The target is a fumarylacetoacetate hydrolase family protein from Bacteria, and the binder is a 64-residue minibinder.

Target sequence: MYIRFEYKNKIKEGFLKDEKIALLDREMLAGGEPTSETVLVKDVTILAPCQPSKVVCVGLNYKDHAKEMNMEMPTEPLLFLKPSTSVIGDGEKIIAPPQSTRLDYEGELAIVIGQEAKNIDTKDSNKYIFGYSCANDFTARDLQLSDGQWARGKSFDTFCPIGPGIVKTINENDAEIELRVNGSLKQKSNLNQLIFNVDEIVSYISKQMTLLPGDIILTGTPHGVGTVVPGDTMTVSITGIGTLTNTLTQA

Starting binder sequence: MTMKEFKEEFLEYALRKLEEFLKNGGSPEKLSDFEERMAYMYFYFLQKFRKNGLLDDDDDRRRR

Predicted starting complex, target first:
């Protein structure tokens, strides 16, 4: 798993296996390869695994969620944005903004773009993907509803946890996604429930805007969205990736 | 239709879906999930109506 971390006051990138990080010879997005130099994961501070120019998000993208609510499925991806300043890594705290009284979690699969992509066909999408991570599309739901548009409700600092690292491959046909609050299961589904799959999403978004290396796409959230309060710890886990953990704190 | 009329029709849709949710064993724990879905359905329908030329500009009525 590719990770970005701080070690002895320096930001470094490495490949994590079995509690050891092999340092890369250059940045992961520049084709960095593991070296023989290793550090222990317990001796580092994990950071967000990339620094995107933008985060592009897809709504209404789980079949089982639409069926459970007996609601219509979209015929094209519903897009919105989160700014890069919202991104935090595994173990960082989500800060409750004083403007909101209702904060919701949304566990999601994240796609990390590896190469500049514009107007690409679906069959070519895999060539532009660096890898995958866990995400939480954290939301001030009261503000999203009252504003009538989502720029504020989606975009507070800390509202886009991504992590713990990036894996190169996933089994989209059989990978579980789950979210827990204080150990209690709240969301559980499978990536085979995506209405628009990874390749379709990347192709579609690339026809609307240029995707840059390190950009993140959030692919939608399954059923079981709910509210959290300061002190709550959320975990997002995806088969073949790992677990992203963040605690909500008061400002 | 106008944005006011669209909002009224969406409210009617949302109330029907809430009634179905409650009749089918919906619970207070799942209410946030229902509301999240409704927020996204609002924008989905709004975009569809605009794309198909089904919304009038309310501002034109204020000039009368």

Every structure and every binding outcome below is computed by a structure prediction model; none has been measured in an assay.

Mutant 1: F21W

Problem: F21 sits in the binder's first helix. The model cannot place the starting design reliably against the target, so the contacts of F21 are unknown. The mutation F21W swaps one aromatic side chain for a larger one. Does predicted binding change?

Solution: Computed binding goes up, and F21W becomes the incumbent. W21 now has a visible position, where it makes only a light contact with the target's M69. Tryptophan offers more nonpolar surface than phenylalanine, which may help beside a methionine. With no dependable "before" picture, though, the contacts cannot fully explain the gain.

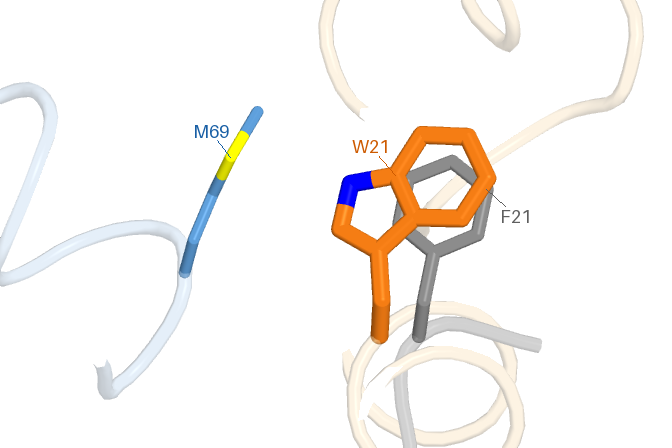
Close-up of F21W, with the old side chain in gray, the new one in orange and the target's M69 in blue. Throughout, dashed lines are the polar contacts of just the one model drawn; the text follows the consensus of the predictions, so the two can differ.

Mutant 2: Y40D

Problem: Y40 lies in the binder's second helix. In the incumbent its ring rests against the target's G59, L60, L78, F80 and W150, and it hydrogen-bonds to the target's E106 and K154. Y40D replaces this large aromatic residue with a small, negatively charged one. What follows?

Solution: Predicted binding stays about level, so the incumbent keeps its place. D40 still touches L60, L78 and W150 but loses both hydrogen bonds and the contacts with G59 and F80. Elsewhere, the binder's E35 gains contact with L145, R37 with H65, and Y44 a hydrogen bond to T75. These gains may offset the losses at position 40.

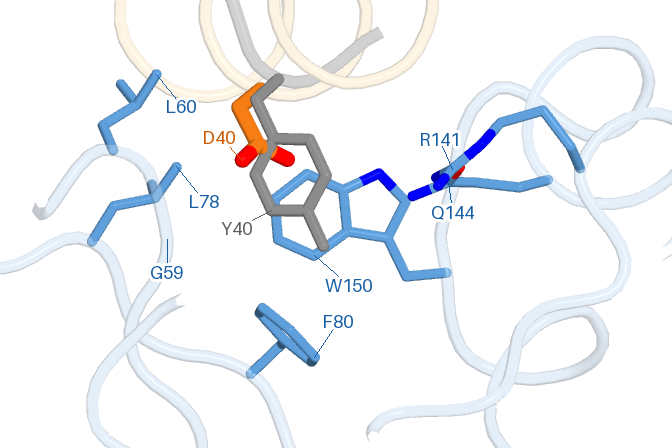
Close-up of Y40D with the target's G59, L60, L78, F80, R141, Q144 and W150.

Mutant 3: Y40R

Problem: The incumbent still carries Y40, with the same nonpolar neighbors and the same hydrogen bonds to the target's E106 and K154. Y40R puts a long, positively charged side chain there. How does it compare with the aspartate just tried?

Solution: The mutant is predicted to bind much more weakly, and it is set aside. The model no longer finds a dependable pose, so there are no new contacts to read. Both mutations remove the aromatic ring, so that loss alone cannot explain the difference. A likelier reason is charge: arginine brings a positive group toward the target's positive K154, while aspartate does not.

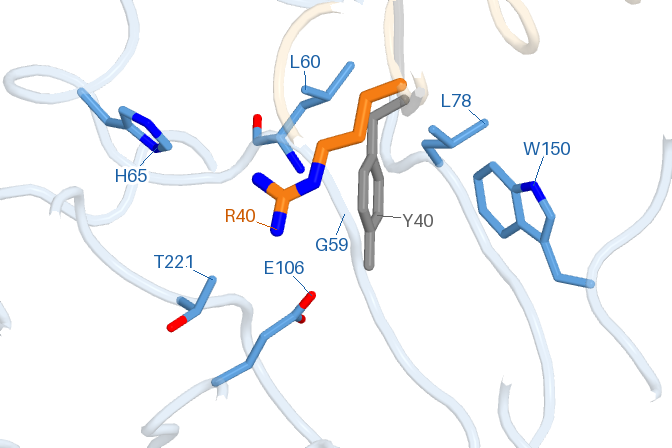
Close-up of Y40R, laid onto the earlier design's pose, with the target's G59, L60, H65, L78, E106, W150 and T221.

Mutant 4: S32L

Problem: S32, in the binder's second helix, hydrogen-bonds to the target's R102 and T227 and rests on G226. S32L trades a small polar side chain for a larger nonpolar one. Is the exchange costly?

Solution: There is no clear shift in computed binding, and the incumbent stays. L32 gives up the hydrogen bonds but lies against R102 and T227, while the binder's F34 gains contact with M69. Added nonpolar contact probably makes up for the lost polar ones.

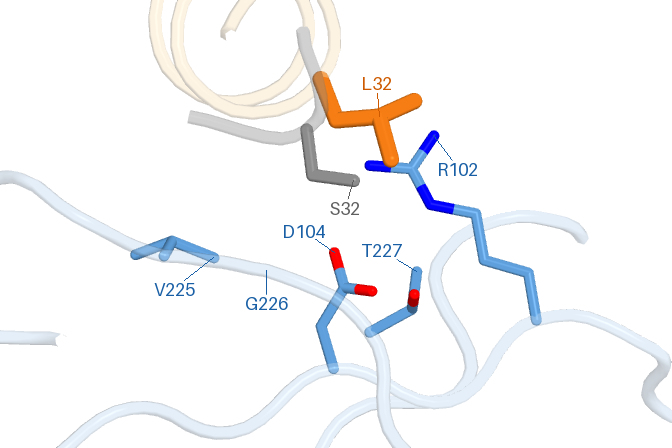
Close-up of S32L with the target's R102, D104, V225, G226 and T227.

Mutant 5: R37N

Problem: R37, also in the second helix, stretches over the target's L60, A66, M69 and M71 and hydrogen-bonds to the backbone of E72. R37N leaves a polar side chain, but a much shorter one without charge. Can it do the same work?

Solution: The model predicts a loss, and the mutation is not kept. No trustworthy pose emerges, so the contacts of N37 are unknown. Asparagine is probably too short and too polar to cover this largely nonpolar patch.

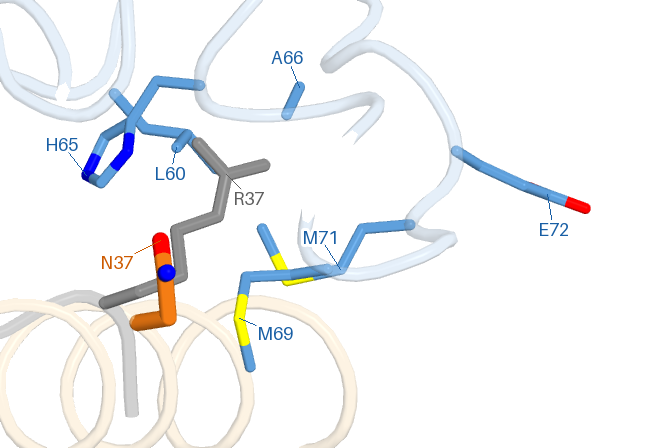
Close-up of R37N with the target's L60, H65, A66, M69, M71 and E72.

Mutant 6: S32A, R37Y and F45W

Problem: Three mutations arrive together in the second helix. S32 hydrogen-bonds to the target's R102 and T227 and touches G226; R37 covers L60, A66, M69 and M71 and bonds to the backbone of E72; F45 only grazes E72. What is the net effect of S32A, R37Y and F45W?

Solution: Computed binding hardly moves, and the incumbent is unchanged. Y37 keeps the nonpolar patch covered and adds H65, but the hydrogen bond to E72 is gone. A32 makes faint contact with R102, V225, G226 and T227, W45 has no lasting contact, and F34 gains M69. The tyrosine ring seems able to replace arginine's reach, though the bundle hides what each mutation contributes.

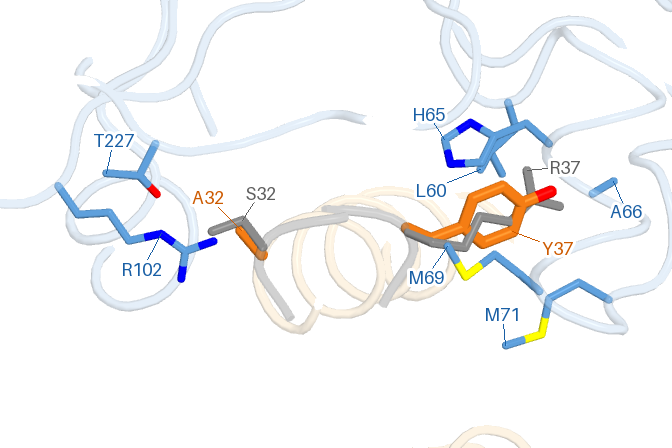
Close-up of R37Y and S32A with the target's L60, H65, A66, M69, M71, R102 and T227.

Mutant 7: E36S

Problem: E36, in the second helix, rests against the target's R141 and V225, but its negative charge lies close to that of the target's E106. E36S substitutes a small, neutral side chain. Does the interface benefit?

Solution: The mutation is predicted to boost binding, and E36S joins F21W in the new incumbent. S36 keeps its contacts with R141 and V225. Nearby, the binder's D33 gains V225, F34 gains M69 and R37 gains H65. Relief from the repulsion with E106 is the likely reason.

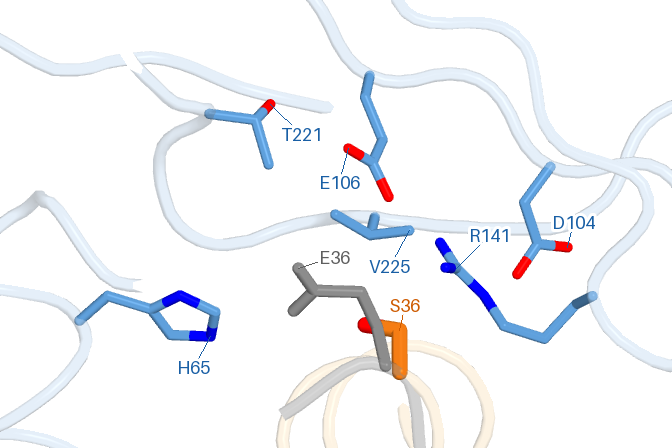
Close-up of E36S with the target's H65, D104, E106, R141, T221 and V225.

Mutant 8: R37F, F45M and K48Q

Problem: In the incumbent, R37 covers the target's L60, H65, A66, M69 and M71 and hydrogen-bonds to the backbone of E72. F45 rests on E72, and K48 has no lasting contact. All three residues belong to the second helix. What do R37F, F45M and K48Q do together?

Solution: Computed binding rises, and all three mutations are carried forward. F37 touches the same five residues without the hydrogen bond, and Q48 gains one to the target's E76. M45 loses contact with E72, as does the binder's Y13. A nonpolar ring plausibly suits the patch under position 37, but the gain cannot be assigned to any one mutation.

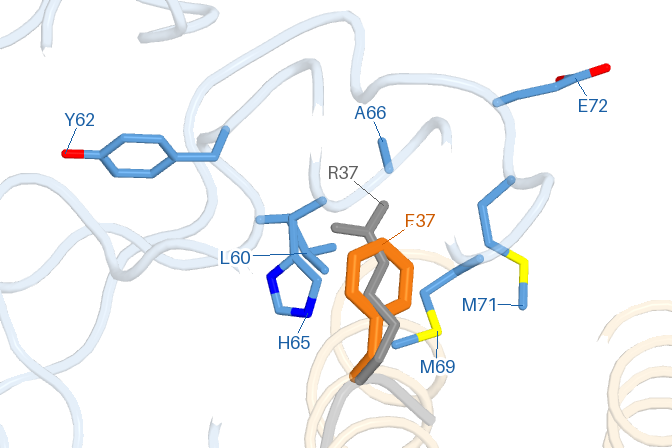
Close-up of R37F with the target's L60, Y62, H65, A66, M69, M71 and E72.

Mutant 9: F37Y and R62D

Problem: F37 now lies over the target's L60, H65, A66, M69 and M71. R62, in the binder's third helix, touches nothing on the target. F37Y adds a hydroxyl group to the ring, and R62D reverses a charge. Does either change register?

Solution: The pair brings a predicted gain and becomes part of the incumbent. Y37 contacts the same five residues as F37, and D62 stays clear of the target. The listed contacts therefore do not explain the improvement, nor do they show which mutation matters.

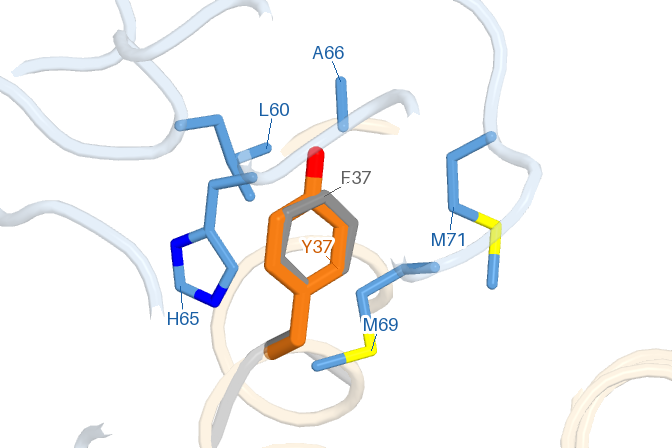
Close-up of F37Y with the target's L60, H65, A66, M69 and M71.

Mutant 10: K17Q, S32G, D33S and F43L

Problem: K17, in the first helix, hydrogen-bonds to the backbone of the target's N70 and touches M71. In the second helix, S32 makes a backbone hydrogen bond to R102, and F43 packs against L78 and W150. D33 is the busiest: it hydrogen-bonds to H65 and to the backbone of G224 and V225, shares a backbone-to-backbone bond with V225, and touches M69, H223, G224 and V225, despite lying near the like-charged E68. What happens under K17Q, S32G, D33S and F43L?

Solution: Predicted binding drops sharply, and none of the four is kept. S33 retains only V225, through packing and the backbone bond. Q17 keeps M71 but not the bond to N70, and the binder's E20 also loses its bond to N70. G32 and L43 hold their earlier contacts. The largest visible loss is at D33, where serine lacks the charged group, but four mutations at once leave the cause open.

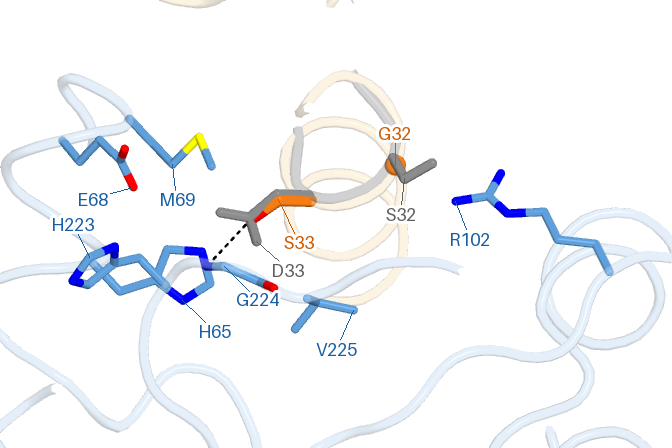
Close-up of D33S and S32G with the target's H65, E68, M69, R102, H223, G224 and V225.

Mutant 11: N24S, D33Q and S36W

Problem: D33 again starts with its hydrogen bonds to the target's H65, G224 and V225. N24, in the first helix, just brushes N70, and S36 rests on R141. N24S, D33Q and S36W shrink one side chain, neutralize another and greatly enlarge the third. Does the extra surface pay?

Solution: The mutant is predicted to bind more weakly, so the incumbent remains. W36 does gain contacts, with H65, E106, R141, T221 and V225, plus a hydrogen bond to E106. Q33, however, keeps only G224, and S24 has no lasting contact. The binder's S32 loses its backbone bond to R102, and Y40 loses L78 and F80 while gaining a bond to Q144. The bulky tryptophan may disturb its neighbors, though the bundle cannot separate that from the loss of D33.

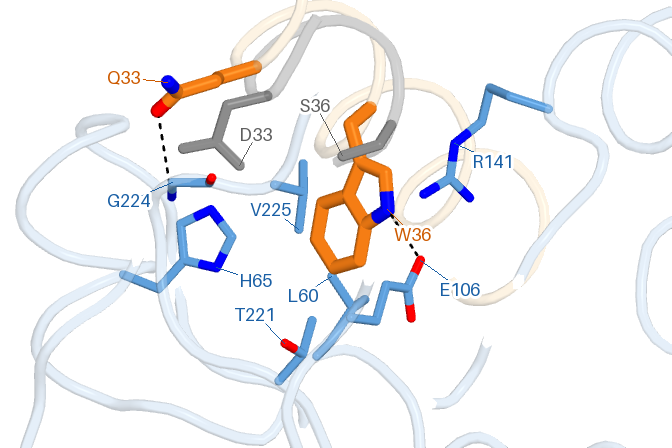
Close-up of D33Q and S36W with the target's L60, H65, E106, R141, T221, G224 and V225.

Mutant 12: N24R, S32T and Q48V

Problem: N24 lightly meets the target's N70, S32 makes a backbone hydrogen bond to R102, and Q48 hydrogen-bonds to E76. What do N24R, S32T and Q48V do to these contacts?

Solution: The model predicts a large loss, and the mutant is dropped. R24 sits more firmly against N70, but T32 trades the bond to R102 for contact with G226, and V48 touches nothing steadily. Valine's nonpolar side chain cannot hydrogen-bond to E76, which may be part of the cost. No single mutation can be blamed.

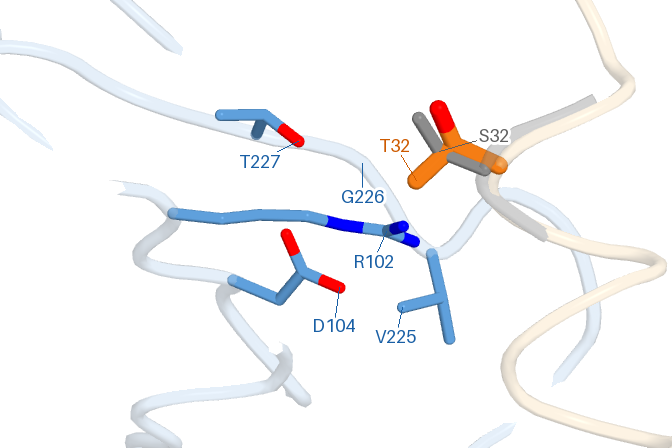
Close-up of S32T with the target's R102, D104, V225, G226 and T227.

Mutant 13: K30R, S32A, A39L and D58N

Problem: K30, in a binder loop, lies at the edge of the target's E68. S32 makes its backbone hydrogen bond to R102, A39 in the second helix touches L145, and D58 in the third helix is away from the target. Where do K30R, S32A, A39L and D58N lead?

Solution: Computed binding goes up, and all four enter the incumbent. R30 forms a salt bridge with E68, A32 keeps the backbone bond, and L39 reaches Q144, L145 and W150. N58 still makes no contact. The binder's W21 gains a hydrogen bond and packing with E68, while D33 loses M69 and Y40 loses its packing on E106. The new salt bridge and the larger nonpolar side chain at 39 are plausible contributors, but they are not tested separately.

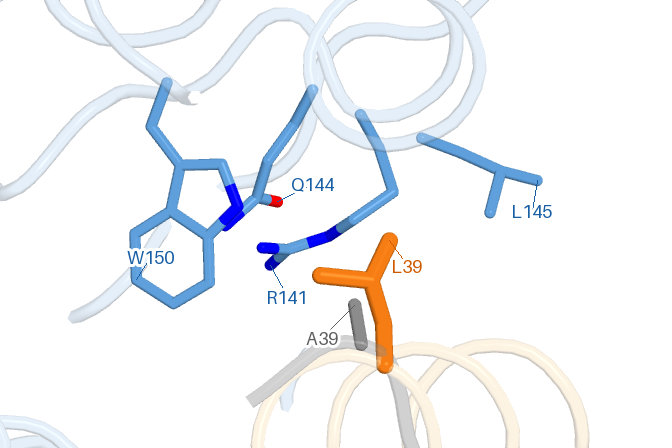
Close-up of A39L with the target's R141, Q144, L145 and W150.

Mutant 14: E35D, Y37F and Y40D

Problem: In the second helix, E35 forms a salt bridge with the target's R102. Y37 covers L60, H65, A66, M69 and M71. Y40 packs on G59, L60, L78, F80 and W150 and hydrogen-bonds to E106 and K154. How does the incumbent respond to E35D, Y37F and Y40D?

Solution: The trio is predicted to diminish binding, and it is not adopted. D35 keeps the salt bridge and F37 keeps all five contacts, but D40 retains only L60 and L78. W21 loses E68 and L39 loses W150, while D33 gains M69 and F43 gains Q149. Losing the ring and hydrogen bonds of Y40 is a reasonable suspect, yet Y40D alone is roughly neutral in an earlier incumbent, so the blame stays uncertain.

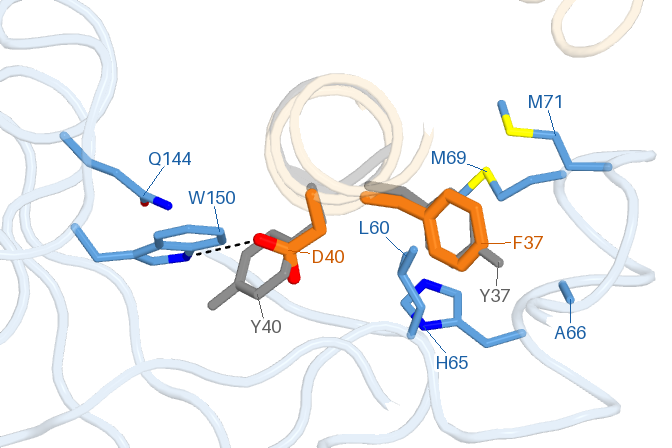
Close-up of Y40D and Y37F with the target's L60, H65, A66, M69, M71, Q144 and W150.

Mutant 15: E35D

Problem: Here E35D stands alone. The incumbent's E35 holds a salt bridge with the target's R102, and aspartate carries the same charge on a shorter side chain. Is the length important?

Solution: Predicted binding is essentially unchanged, and the incumbent stands. D35 keeps the salt bridge. D33 gains M69 and F34 gains M71, while W21 loses its hydrogen bond to E68. The preserved negative charge probably accounts for the tolerance. E35D by itself is thus an unlikely source of the previous mutant's loss.

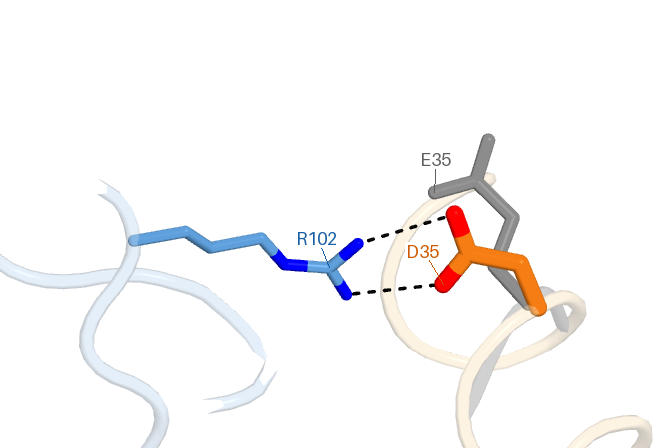
Close-up of E35D with the target's R102.

What the target wants from a binder

The overall best is the incumbent set by K30R, S32A, A39L and D58N, built on the earlier gains. It is predicted to bind far more tightly than the starting design.

Final binder sequence: MTMKEFKEEFLEYALRKLEEWLKNGGSPERLADFESYMLYMYFYMLQQFRKNGLLDDNDDRDRR

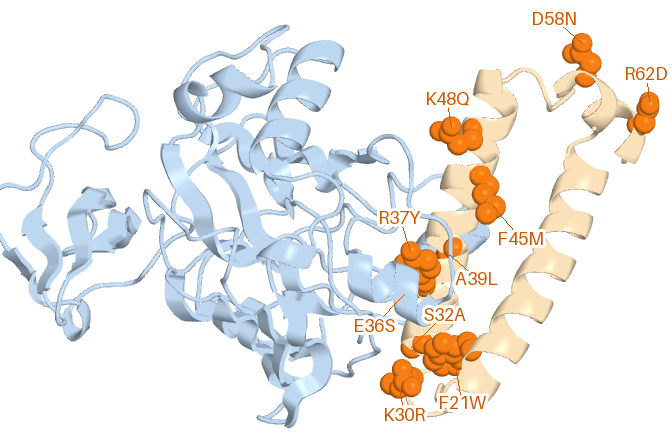
The whole final complex, with the target in pale blue, the binder in pale orange and the side chains that differ from the start as orange spheres.

The binder's second helix carries most of the modelled interface. At position 37, the predictions favor a side chain large enough to cover the target's L60, H65, A66, M69 and M71: arginine, phenylalanine and tyrosine all manage it, while short asparagine fares worse. At 40, tyrosine joins nonpolar packing to hydrogen bonds with E106 and K154. Arginine is best avoided there; aspartate is neutral alone but part of a losing trio later.

Charge needs matching to place. A negative residue at 35 suits R102, whether glutamate or aspartate, whereas at 36 a small neutral serine is favored over glutamate near E106. D33 is worth keeping for its hydrogen bonds to H65, G224 and V225, since both mutants that replace it lose ground, though always alongside other mutations. Position 32 tolerates alanine or leucine; glycine and threonine appear only in losing bundles.

Around this core, the predictions give more tentative support to tryptophan at 21 near M69 and E68, arginine at 30 facing E68, leucine at 39 against L145 and W150, and glutamine at 48 bonding to E76. The broad lesson is to cover the nonpolar patches with large side chains, pair opposite charges, and avoid placing like charges together without compensating contacts.